# Mutating a nanobody against the Helicobacter iron transporter FeoA

Target, FeoA: MCLNDCKVGDKVTIKTINLKGEIFQKLLDMGFVPGATLEIRKHSLLNDPIQIKIHNYLVAIRSNEARAIEVK

Starting nanobody, numbered sequentially along the chain: QVQLQESGGGLVQPGGSLRLSCAASGRTFSRSAASWFRQAPGKEREFVATALWSGDKTFYADSVQGRFTVSRDNAKNTVYLQMNSLKPEDTAVYYCAIFRQVGDEYPEEYWGQGTQVTVSS

Here is the predicted structure of the unmutated complex.
């Protein structure tokens, strides 16, 4: 299951981040680490971006990034 | 190759404090996240805290916010977890982990063996 498949209100835990390079580093700098808990807060009409809560703040994640984040 | 060793665990009464250390051997922490996780018996491993290499950014699980402080000493390749106001529900094996980007490869993930923390009267 990936982050992009989650629905509003879901609380999920990051299992694996299947990204490399500067995109991965961007996520890491925002606190996206395996084991962190996410809450899906809002989907746009086009499902891109997805607003999530991580730690104590909200972040907008693009669909291509969300597809690469496995959750459980 | 990075090897991690946790230390500083032990038995402490409720309200007490402990400081955990995680010593890394091998490569430095640069461009990495150093994190603490914990696992109580019969439960899944859960996130506790993380410290980023860039800036002084730290993140905490809601259950430990305000009581735990994560920090790191890059010169010593060591990550610390200061745990204050300990509660019985903090009892767990605590693991440190390093998540690190290297070139164009998938991220590297390194785990320690764990250190036991027991909070009991």
């Amino acid at each position: 299951m990936c982050l992009n498949d989650c629905k509003v209100g879901d609380k999920v835990t990051i299992k694996t981040i299947n990204l490399k390079g500067e995109i991965f580093q961007k996520l890491l700098d925002m606190g996206f680490v395996p084991g962190a808990t996410l809450e899906i807060r809002k989907h746009s009409l086009l499902n891109d971006p997805i607003q999530i809560k991580i730690h104590n703040y909200l972040v907008a994640i693009r669909s291509n990034e969300a597809r690469a984040i496995e959750v459980k | 190759q990075v090897q991690l060793q946790e230390s500083g665990g032990g038995l402490v009464q409720p309200g007490g404090s402990l400081r955990l250390s995680c010593a890394a051997s091998g490569r430095t922490f640069s461009r990495s996240a150093a994190s603490w996780f914990r696992q109580a018996p019969g439960k899944e491993r859960e996130f506790v805290a993380t410290a980023l290499w860039s800036g002084d950014k730290t993140f905490y699980a809601d259950s430990v916010q305000g009581r735990f402080t994560v920090s790191r000493d890059n010169a010593k390749n060591t990550v610390y977890l200061q745990m204050n106001s300990l509660k019985p529900e903090d009892t767990a094996v605590y693991y440190c982990a390093i998540f690190r980007q290297v070139g164009d490869e998938y991220p590297e993930e390194y785990w320690g063996q764990g250190t036991q923390v027991t909070v009991s009267s």

Every structure, gain, loss and neutral result below is a computational estimate, not a measurement.

## Round 1: Ser54Arg/Tyr106Gln

Ser54Arg/Tyr106Gln ranks about level with the starting design, which stays in place. In the binder's CDR3 loop, Tyr106 lies against the target's Asn18, Leu19 and Lys20, whereas glutamine only grazes Lys20. In CDR2, Ser54 brushes the target's Asp29, and arginine finds no lasting partner. Neither original side chain appears essential here.

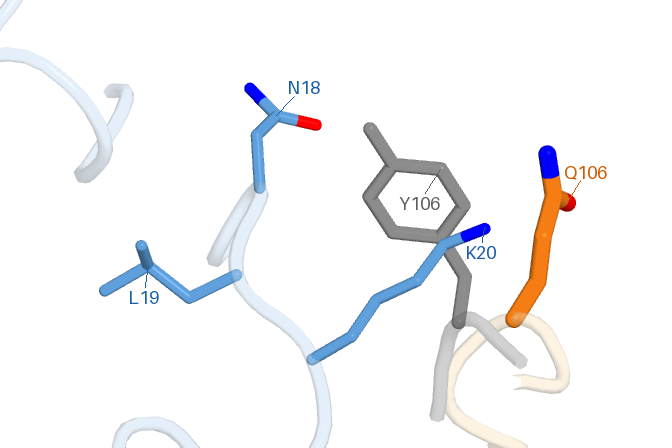
Tyr106Gln, with the old side chain in gray, the new one in orange, and target residues Asn18, Leu19 and Lys20 in blue. Here and below, any dashes link polar atoms that lie close in one sampled model; the description keeps to bonds found in a majority of the models.

## Round 2: Arg31His/Asp104Glu/Tyr106Lys

Arg31His/Asp104Glu/Tyr106Lys is predicted to be harmless but no improvement, and is not kept. In CDR1, His31 gives up arginine's salt bridge to the target's Glu22 and hydrogen-bonds through its backbone to Gln25. Lys106 loses most of the tyrosine's packing, while the Glu104 backbone bonds to the target's Lys20. The new bonds may offset the losses, or the lost contacts may matter little.

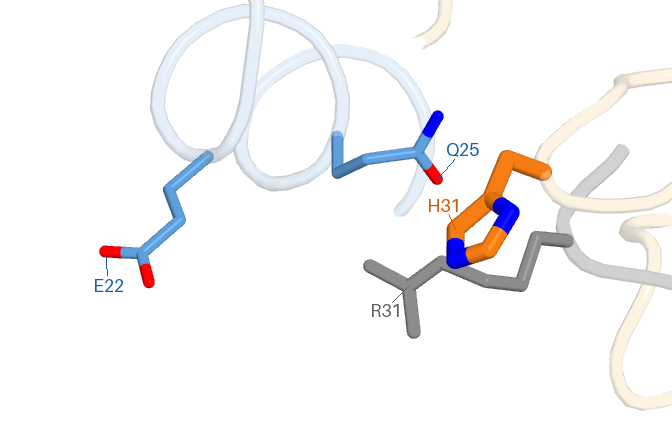
Arg31His beside target residues Glu22 and Gln25.

## Round 3: Ala33Met/Tyr106Met

Ala33Met/Tyr106Met underperforms the starting design in silico and is dropped. Ala33 in CDR1 originally rests against Leu28 on a target helix. The variant cannot be placed reliably, so its contacts are unknown. Since position 106 has already tolerated other side chains, crowding by the longer Met33 is a plausible cause.

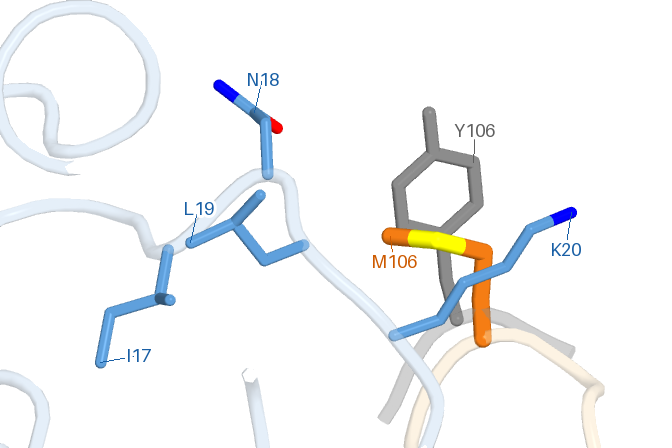
Tyr106Met with target residues Ile17 through Lys20.

## Round 4: Glu105Leu/Tyr106Met/Pro107Val

A large predicted loss follows from Glu105Leu/Tyr106Met/Pro107Val, so the starting design stands. Before mutation, this CDR3 stretch meets the target loop around Lys20, with Pro107 against the target's Phe24. Afterwards, no dependable binding arrangement emerges. Proline restricts the backbone, so replacing it may loosen CDR3, although its effect is not isolated.

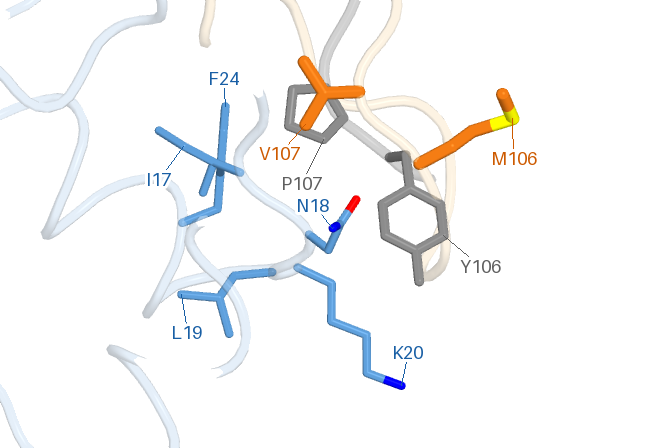
Pro107Val and Tyr106Met near target residues Ile17 through Lys20 and Phe24.

## Round 5: Ser54Gly/Arg100Val/Val102Ile

Ser54Gly/Arg100Val/Val102Ile brings a predicted gain and becomes the best design so far. Gly54 and Ile102 make no persistent contact with the target. Val100, replacing a CDR3 arginine that made none either, just reaches the target's Phe24.

Nearby, the binder's Asp104 gains a backbone hydrogen bond to the target's Lys20, while Gln101 stops packing against the target's Gly21. These small shifts do not clearly explain the gain, which may come indirectly from loop shape.

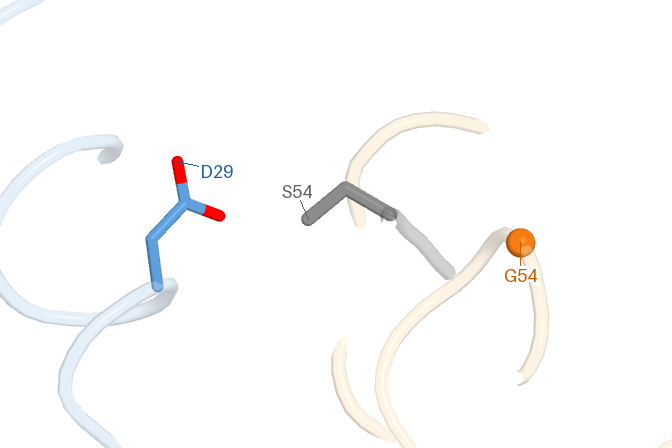
Ser54Gly beside the target's Asp29.

## Round 6: Arg31Ile/Phe99Leu/Gln101Glu

By the score, Arg31Ile/Phe99Leu/Gln101Glu is comparable to the best design so far, and it is not adopted. Ile31 loses arginine's hold on the target's Gln25. In CDR3, Leu99 keeps the target's Pro34 and trades Val33 for Phe24. Glu101 retains Phe24 but loses the target's Lys20 and the hydrogen bond to Gly21. New packing by the binder's Ser32 and Lys57 may compensate.

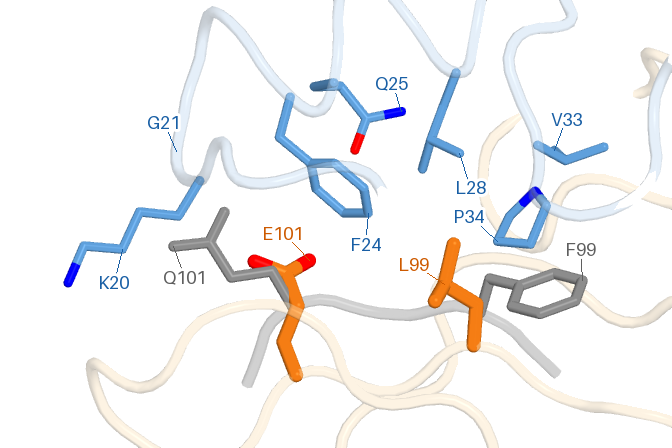
Phe99Leu and Gln101Glu among target residues including Lys20, Gly21, Phe24, Val33 and Pro34.

## Round 7: Arg31Tyr/Phe59Tyr

Arg31Tyr/Phe59Tyr ranks worse and is discarded. In CDR2, Tyr59 preserves phenylalanine's contacts with the target's Met30, Gly31, His55 and Tyr57, and adds a hydrogen bond to the Asp29 backbone. Tyr31 loses both packing and hydrogen bonding to the target's Gln25. That loss could be responsible, as could the cost of stripping water from the new hydroxyl at 59. An added hydrogen bond does not guarantee a better design.

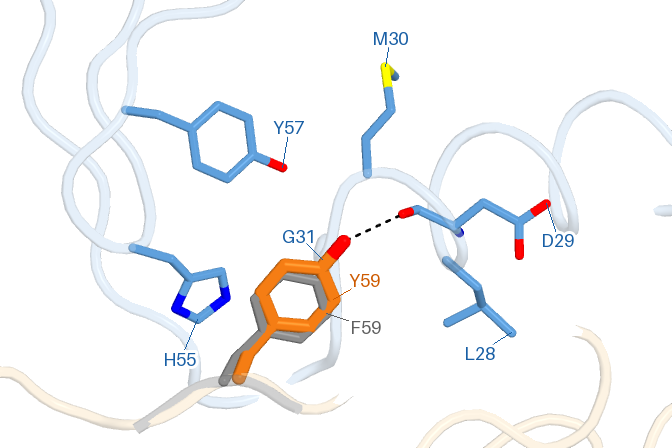
Phe59Tyr with target residues Leu28 through Gly31, His55 and Tyr57.

## Round 8: Ala33Tyr/Lys57Asn/Phe59Asn

Ala33Tyr/Lys57Asn/Phe59Asn is predicted to be very harmful and is rejected. The modelled complex is too uncertain to show new contacts. Tyrosine may be too bulky where Ala33 meets the target's Leu28, and a small polar Asn59 probably cannot replace a ring lying against the target's Gly31 and His55. Lys57 in CDR2 has only a glancing contact with the target's Asp29 to lose.

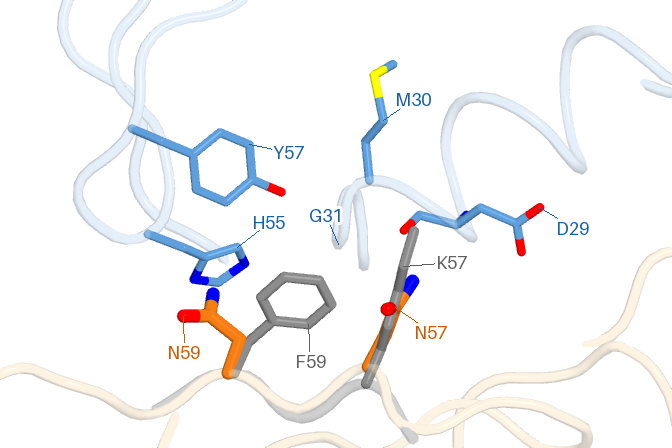
Phe59Asn and Lys57Asn, overlaid on the earlier design's pose, near target residues Asp29 through Gly31, His55 and Tyr57.

## Round 9: Tyr106Arg/Glu109Leu

Tyr106Arg/Glu109Leu outperforms the best design so far by a wide margin in silico and takes its place. Arg106 exchanges tyrosine's packing for a hydrogen bond to the target's Asn18. Further along CDR3, Glu109 only skims the target's Lys15 and Pro34, whereas leucine settles against Pro34. A nonpolar side chain should suit that proline ring better than a carboxylate, though either mutation could contribute.

Elsewhere, the binder's Arg31 picks up the target's Gly21 and Phe24, and its Thr50 takes over from Phe99 against the target's Val33.

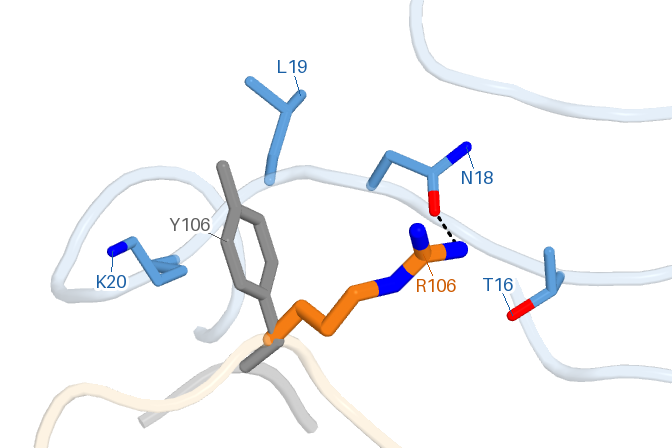
Tyr106Arg beside target residues Thr16, Asn18, Leu19 and Lys20.

## Round 10: Phe59Leu/Val100Asp/Arg106Tyr

Phe59Leu/Val100Asp/Arg106Tyr is inferior by the score and is not carried forward. Leu59 holds the target's His55 but no longer reaches Met30 or Gly31. Asp100 places a charge near the target's nonpolar Phe24, and Tyr106 recovers its original packing. Reduced coverage at 59 and the charge at 100 are both plausible causes.

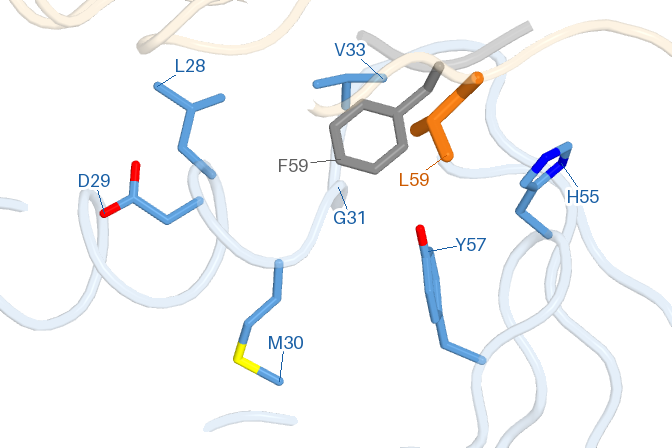
Phe59Leu among target residues including Met30, Gly31 and His55.

## Round 11: Lys57Arg/Arg106Tyr/Glu108Tyr

Lys57Arg/Arg106Tyr/Glu108Tyr is predicted to be helpful, and all three mutations enter the best design so far. Arg57 hydrogen-bonds to the backbone of the target's Asp29, a residue that lysine only brushed. Tyr106 again lies along the target's Asn18, Leu19 and Lys20. Position 108 in CDR3 has no stable target contact before or after, so any effect there is presumably indirect.

The credit cannot be divided, but Tyr106's presence here suggests that the previous round's loss came from position 59 or 100.

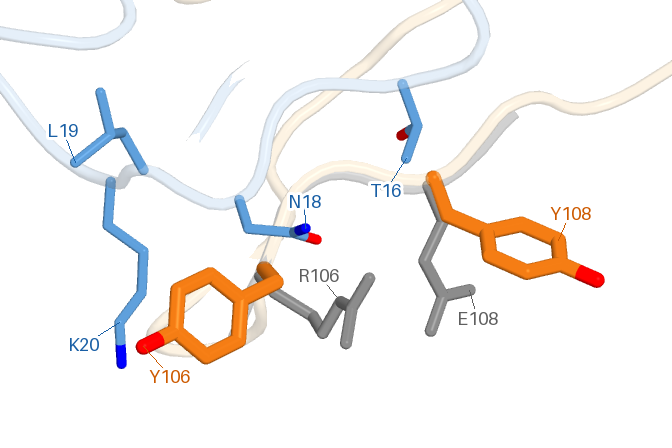
Arg106Tyr and Glu108Tyr with target residues Thr16, Asn18, Leu19 and Lys20.

## Round 12: Arg31His/Arg57Pro/Phe99Ile

With Arg31His/Arg57Pro/Phe99Ile, the design ranks far worse, and the mutations are dropped. By now the binder's Phe99 spans the target's Thr16, Ile17, Phe24, Leu28 and Pro34, while isoleucine reaches only Phe24 and Pro34. Pro57 touches the target's Asp29 without the hydrogen bond and may strain CDR2. His31 adds hydrogen bonds to the target's Gln25, apparently too little to compensate.

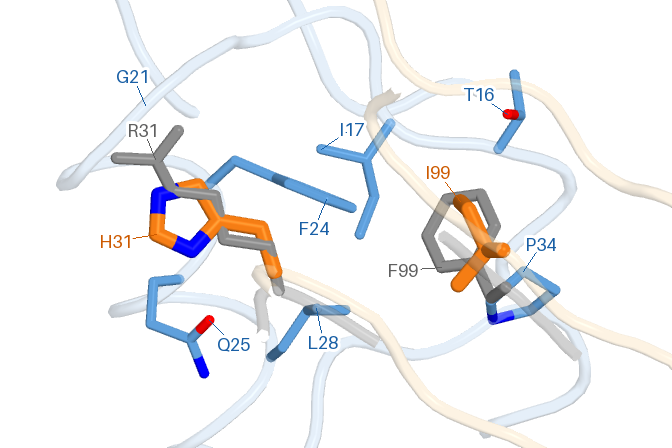
Phe99Ile and Arg31His among target residues including Thr16, Ile17, Phe24, Gln25, Leu28 and Pro34.

## Round 13: Arg57Lys/Phe99Leu/Leu109Glu

Arg57Lys/Phe99Leu/Leu109Glu produces a large predicted loss and is set aside. Lys57 keeps the bond to the target's Asp29 backbone, which points toward the other mutations. Leu99 loses the target's Thr16, Ile17 and Leu28. Glu109 still meets the target's Pro34, but presents a charged side chain to a nonpolar ring. Both changes probably erode the hydrophobic interface.

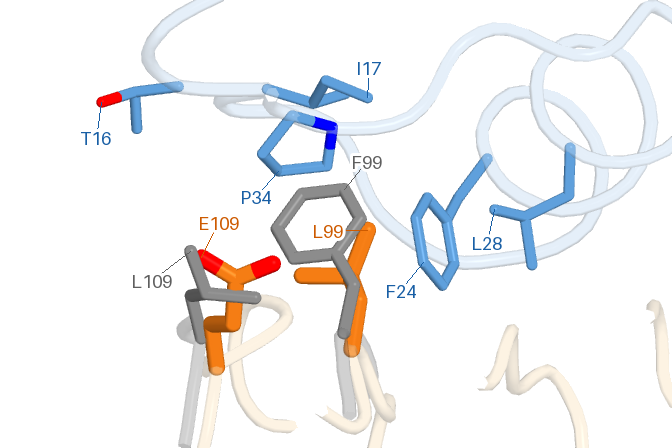
Phe99Leu and Leu109Glu with target residues Thr16, Ile17, Phe24, Leu28 and Pro34.

## Round 14: Ala33Gly/Leu52Trp/Tyr106Phe

In silico, Ala33Gly/Leu52Trp/Tyr106Phe underperforms severely and is not kept. Gly33 loses alanine's light contact with the target's Leu28 and Val33. In CDR2, Trp52 retains leucine's packing against the target's Leu28 and Asp29 and adds a hydrogen bond to Asp29.

Phe106 moves from the target's Asn18–Lys20 loop to Ile14 through Ile17, Phe24, Leu28, Val33 and Pro34. This overlaps the surface used by the binder's Phe99, which loses Leu28. The broader contact therefore seems to reflect an unfavorable rearrangement, and any of the mutations might trigger it.

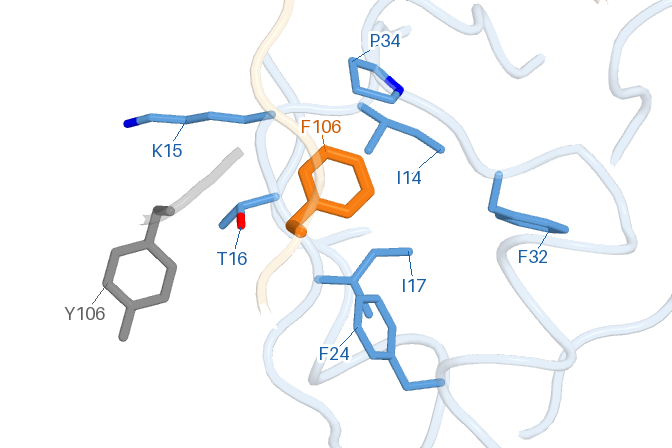
Tyr106Phe, with the old binder overlaid on the new pose, near target residues Ile14 through Ile17, Phe24, Phe32 and Pro34.

## Round 15: Thr50Trp/Phe59Ile/Glu105Tyr

Thr50Trp/Phe59Ile/Glu105Tyr is far inferior by the score, leaving the best design so far unchanged. In CDR2, Trp50 extends threonine's contact with the target's Val33 to Pro34, while Ile59 keeps the target's His55 but loses Gly31. Position 105 stays on the fringe of the target's Lys20.

The binder's Phe47 and Phe99 also lose the target's Gly35 and Thr16, respectively. Tryptophan's bulk may displace these neighbors, compounding the loss of the ring at 59.

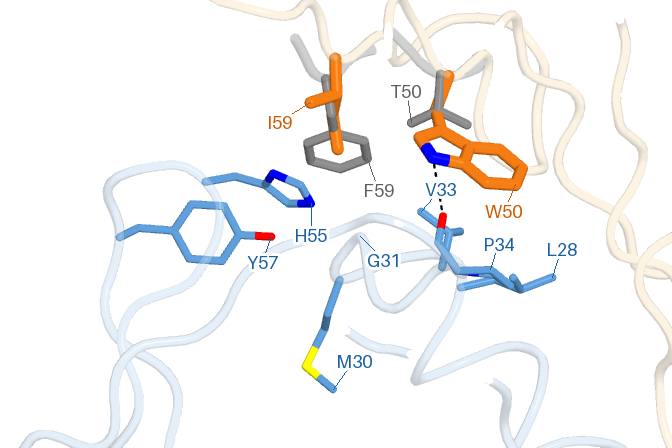
Phe59Ile and Thr50Trp among target residues including Gly31, Val33, Pro34 and His55.

## Round 16: Arg57Lys/Phe99Leu/Gln101Glu

Arg57Lys/Phe99Leu/Gln101Glu is predicted to be strongly harmful and is discarded. Lys57 and Glu101 preserve their predecessors' contacts, but Leu99 again loses the target's Thr16, Ile17 and Leu28.

Phe99Leu and Gln101Glu were both tolerated in round 6, when Phe99 lay against only the target's Val33 and Pro34. The ring probably matters more now that it covers a wider patch, although effects at 57 and 101 cannot be excluded.

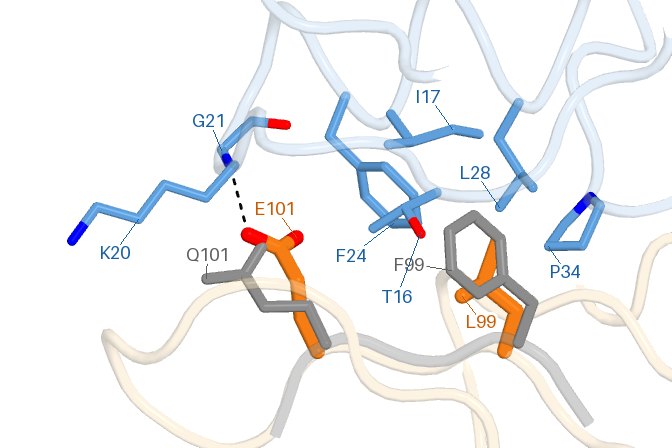
Phe99Leu and Gln101Glu among target residues including Thr16, Ile17, Lys20, Phe24, Leu28 and Pro34.

## Round 17: Glu105Thr/Leu109Ser

Glu105Thr/Leu109Ser ranks far worse and is rejected. Thr105, like glutamate, hardly reaches the target's Lys20. Small, polar Ser109 loses leucine's contact with the target's Pro34. The binder's Arg31 also leaves the target's Gly21 and Phe24, and Phe99 leaves the target's Thr16. Removing leucine is the likelier cause, though it is not tested alone.

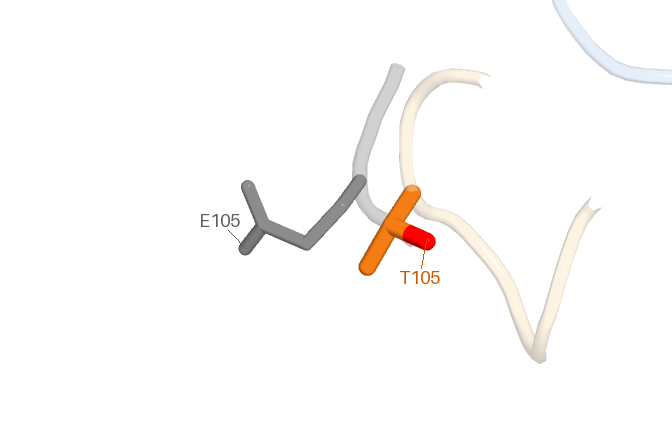
Glu105Thr, with no target residue near enough to be drawn.

## The resulting design

The round 11 design is the overall best. It carries Ser54Gly/Lys57Arg/Arg100Val/Val102Ile/Glu108Tyr/Glu109Leu, ranks far better than the start, and has a confidently predicted interface.

Final nanobody: QVQLQESGGGLVQPGGSLRLSCAASGRTFSRSAASWFRQAPGKEREFVATALWGGDRTFYADSVQGRFTVSRDNAKNTVYLQMNSLKPEDTAVYYCAIFVQIGDEYPYLYWGQGTQVTVSS

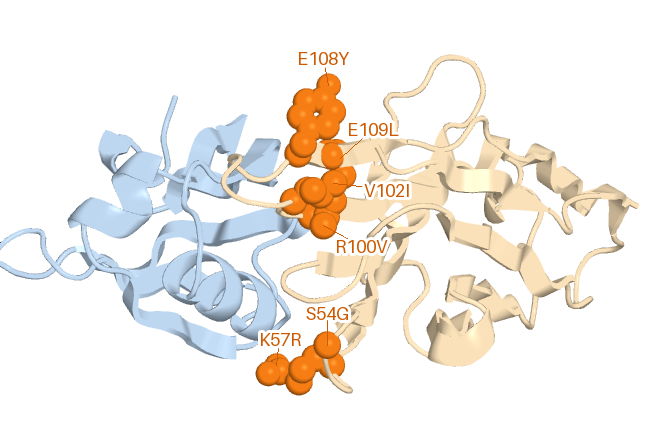
The final complex, with FeoA in pale blue, the nanobody in pale orange, and side chains that differ from the start as orange spheres.

## What FeoA wants from a binder

The predictions favor nonpolar coverage of the target's Phe24, Leu28 and Pro34. The binder's Phe99 spans this patch, with Leu109 against Pro34 and Pro107 against Phe24. They also favor phenylalanine at binder position 59, facing the target's Gly31 and His55. Framework residues Phe37 and Phe47 add packing around the target's Gly35.

Around this core, the favored design hydrogen-bonds from Arg57 to the target's Asp29 backbone, from Gln101 to its Gly21 backbone, and from the Asp104 backbone to its Lys20. Tyr106 covers the target's Asn18–Lys20 loop, although several polar side chains are tolerated at that position.

Because mutations come in groups, advice on single positions is inferred. The predictions disfavor shrinking the binder's Phe99 once it spans the patch, replacing Phe59 or Pro107, making position 109 polar, and adding bulk at 33 or 50. They favor preserving the hydrophobic core over adding hydrogen bonds at its edge.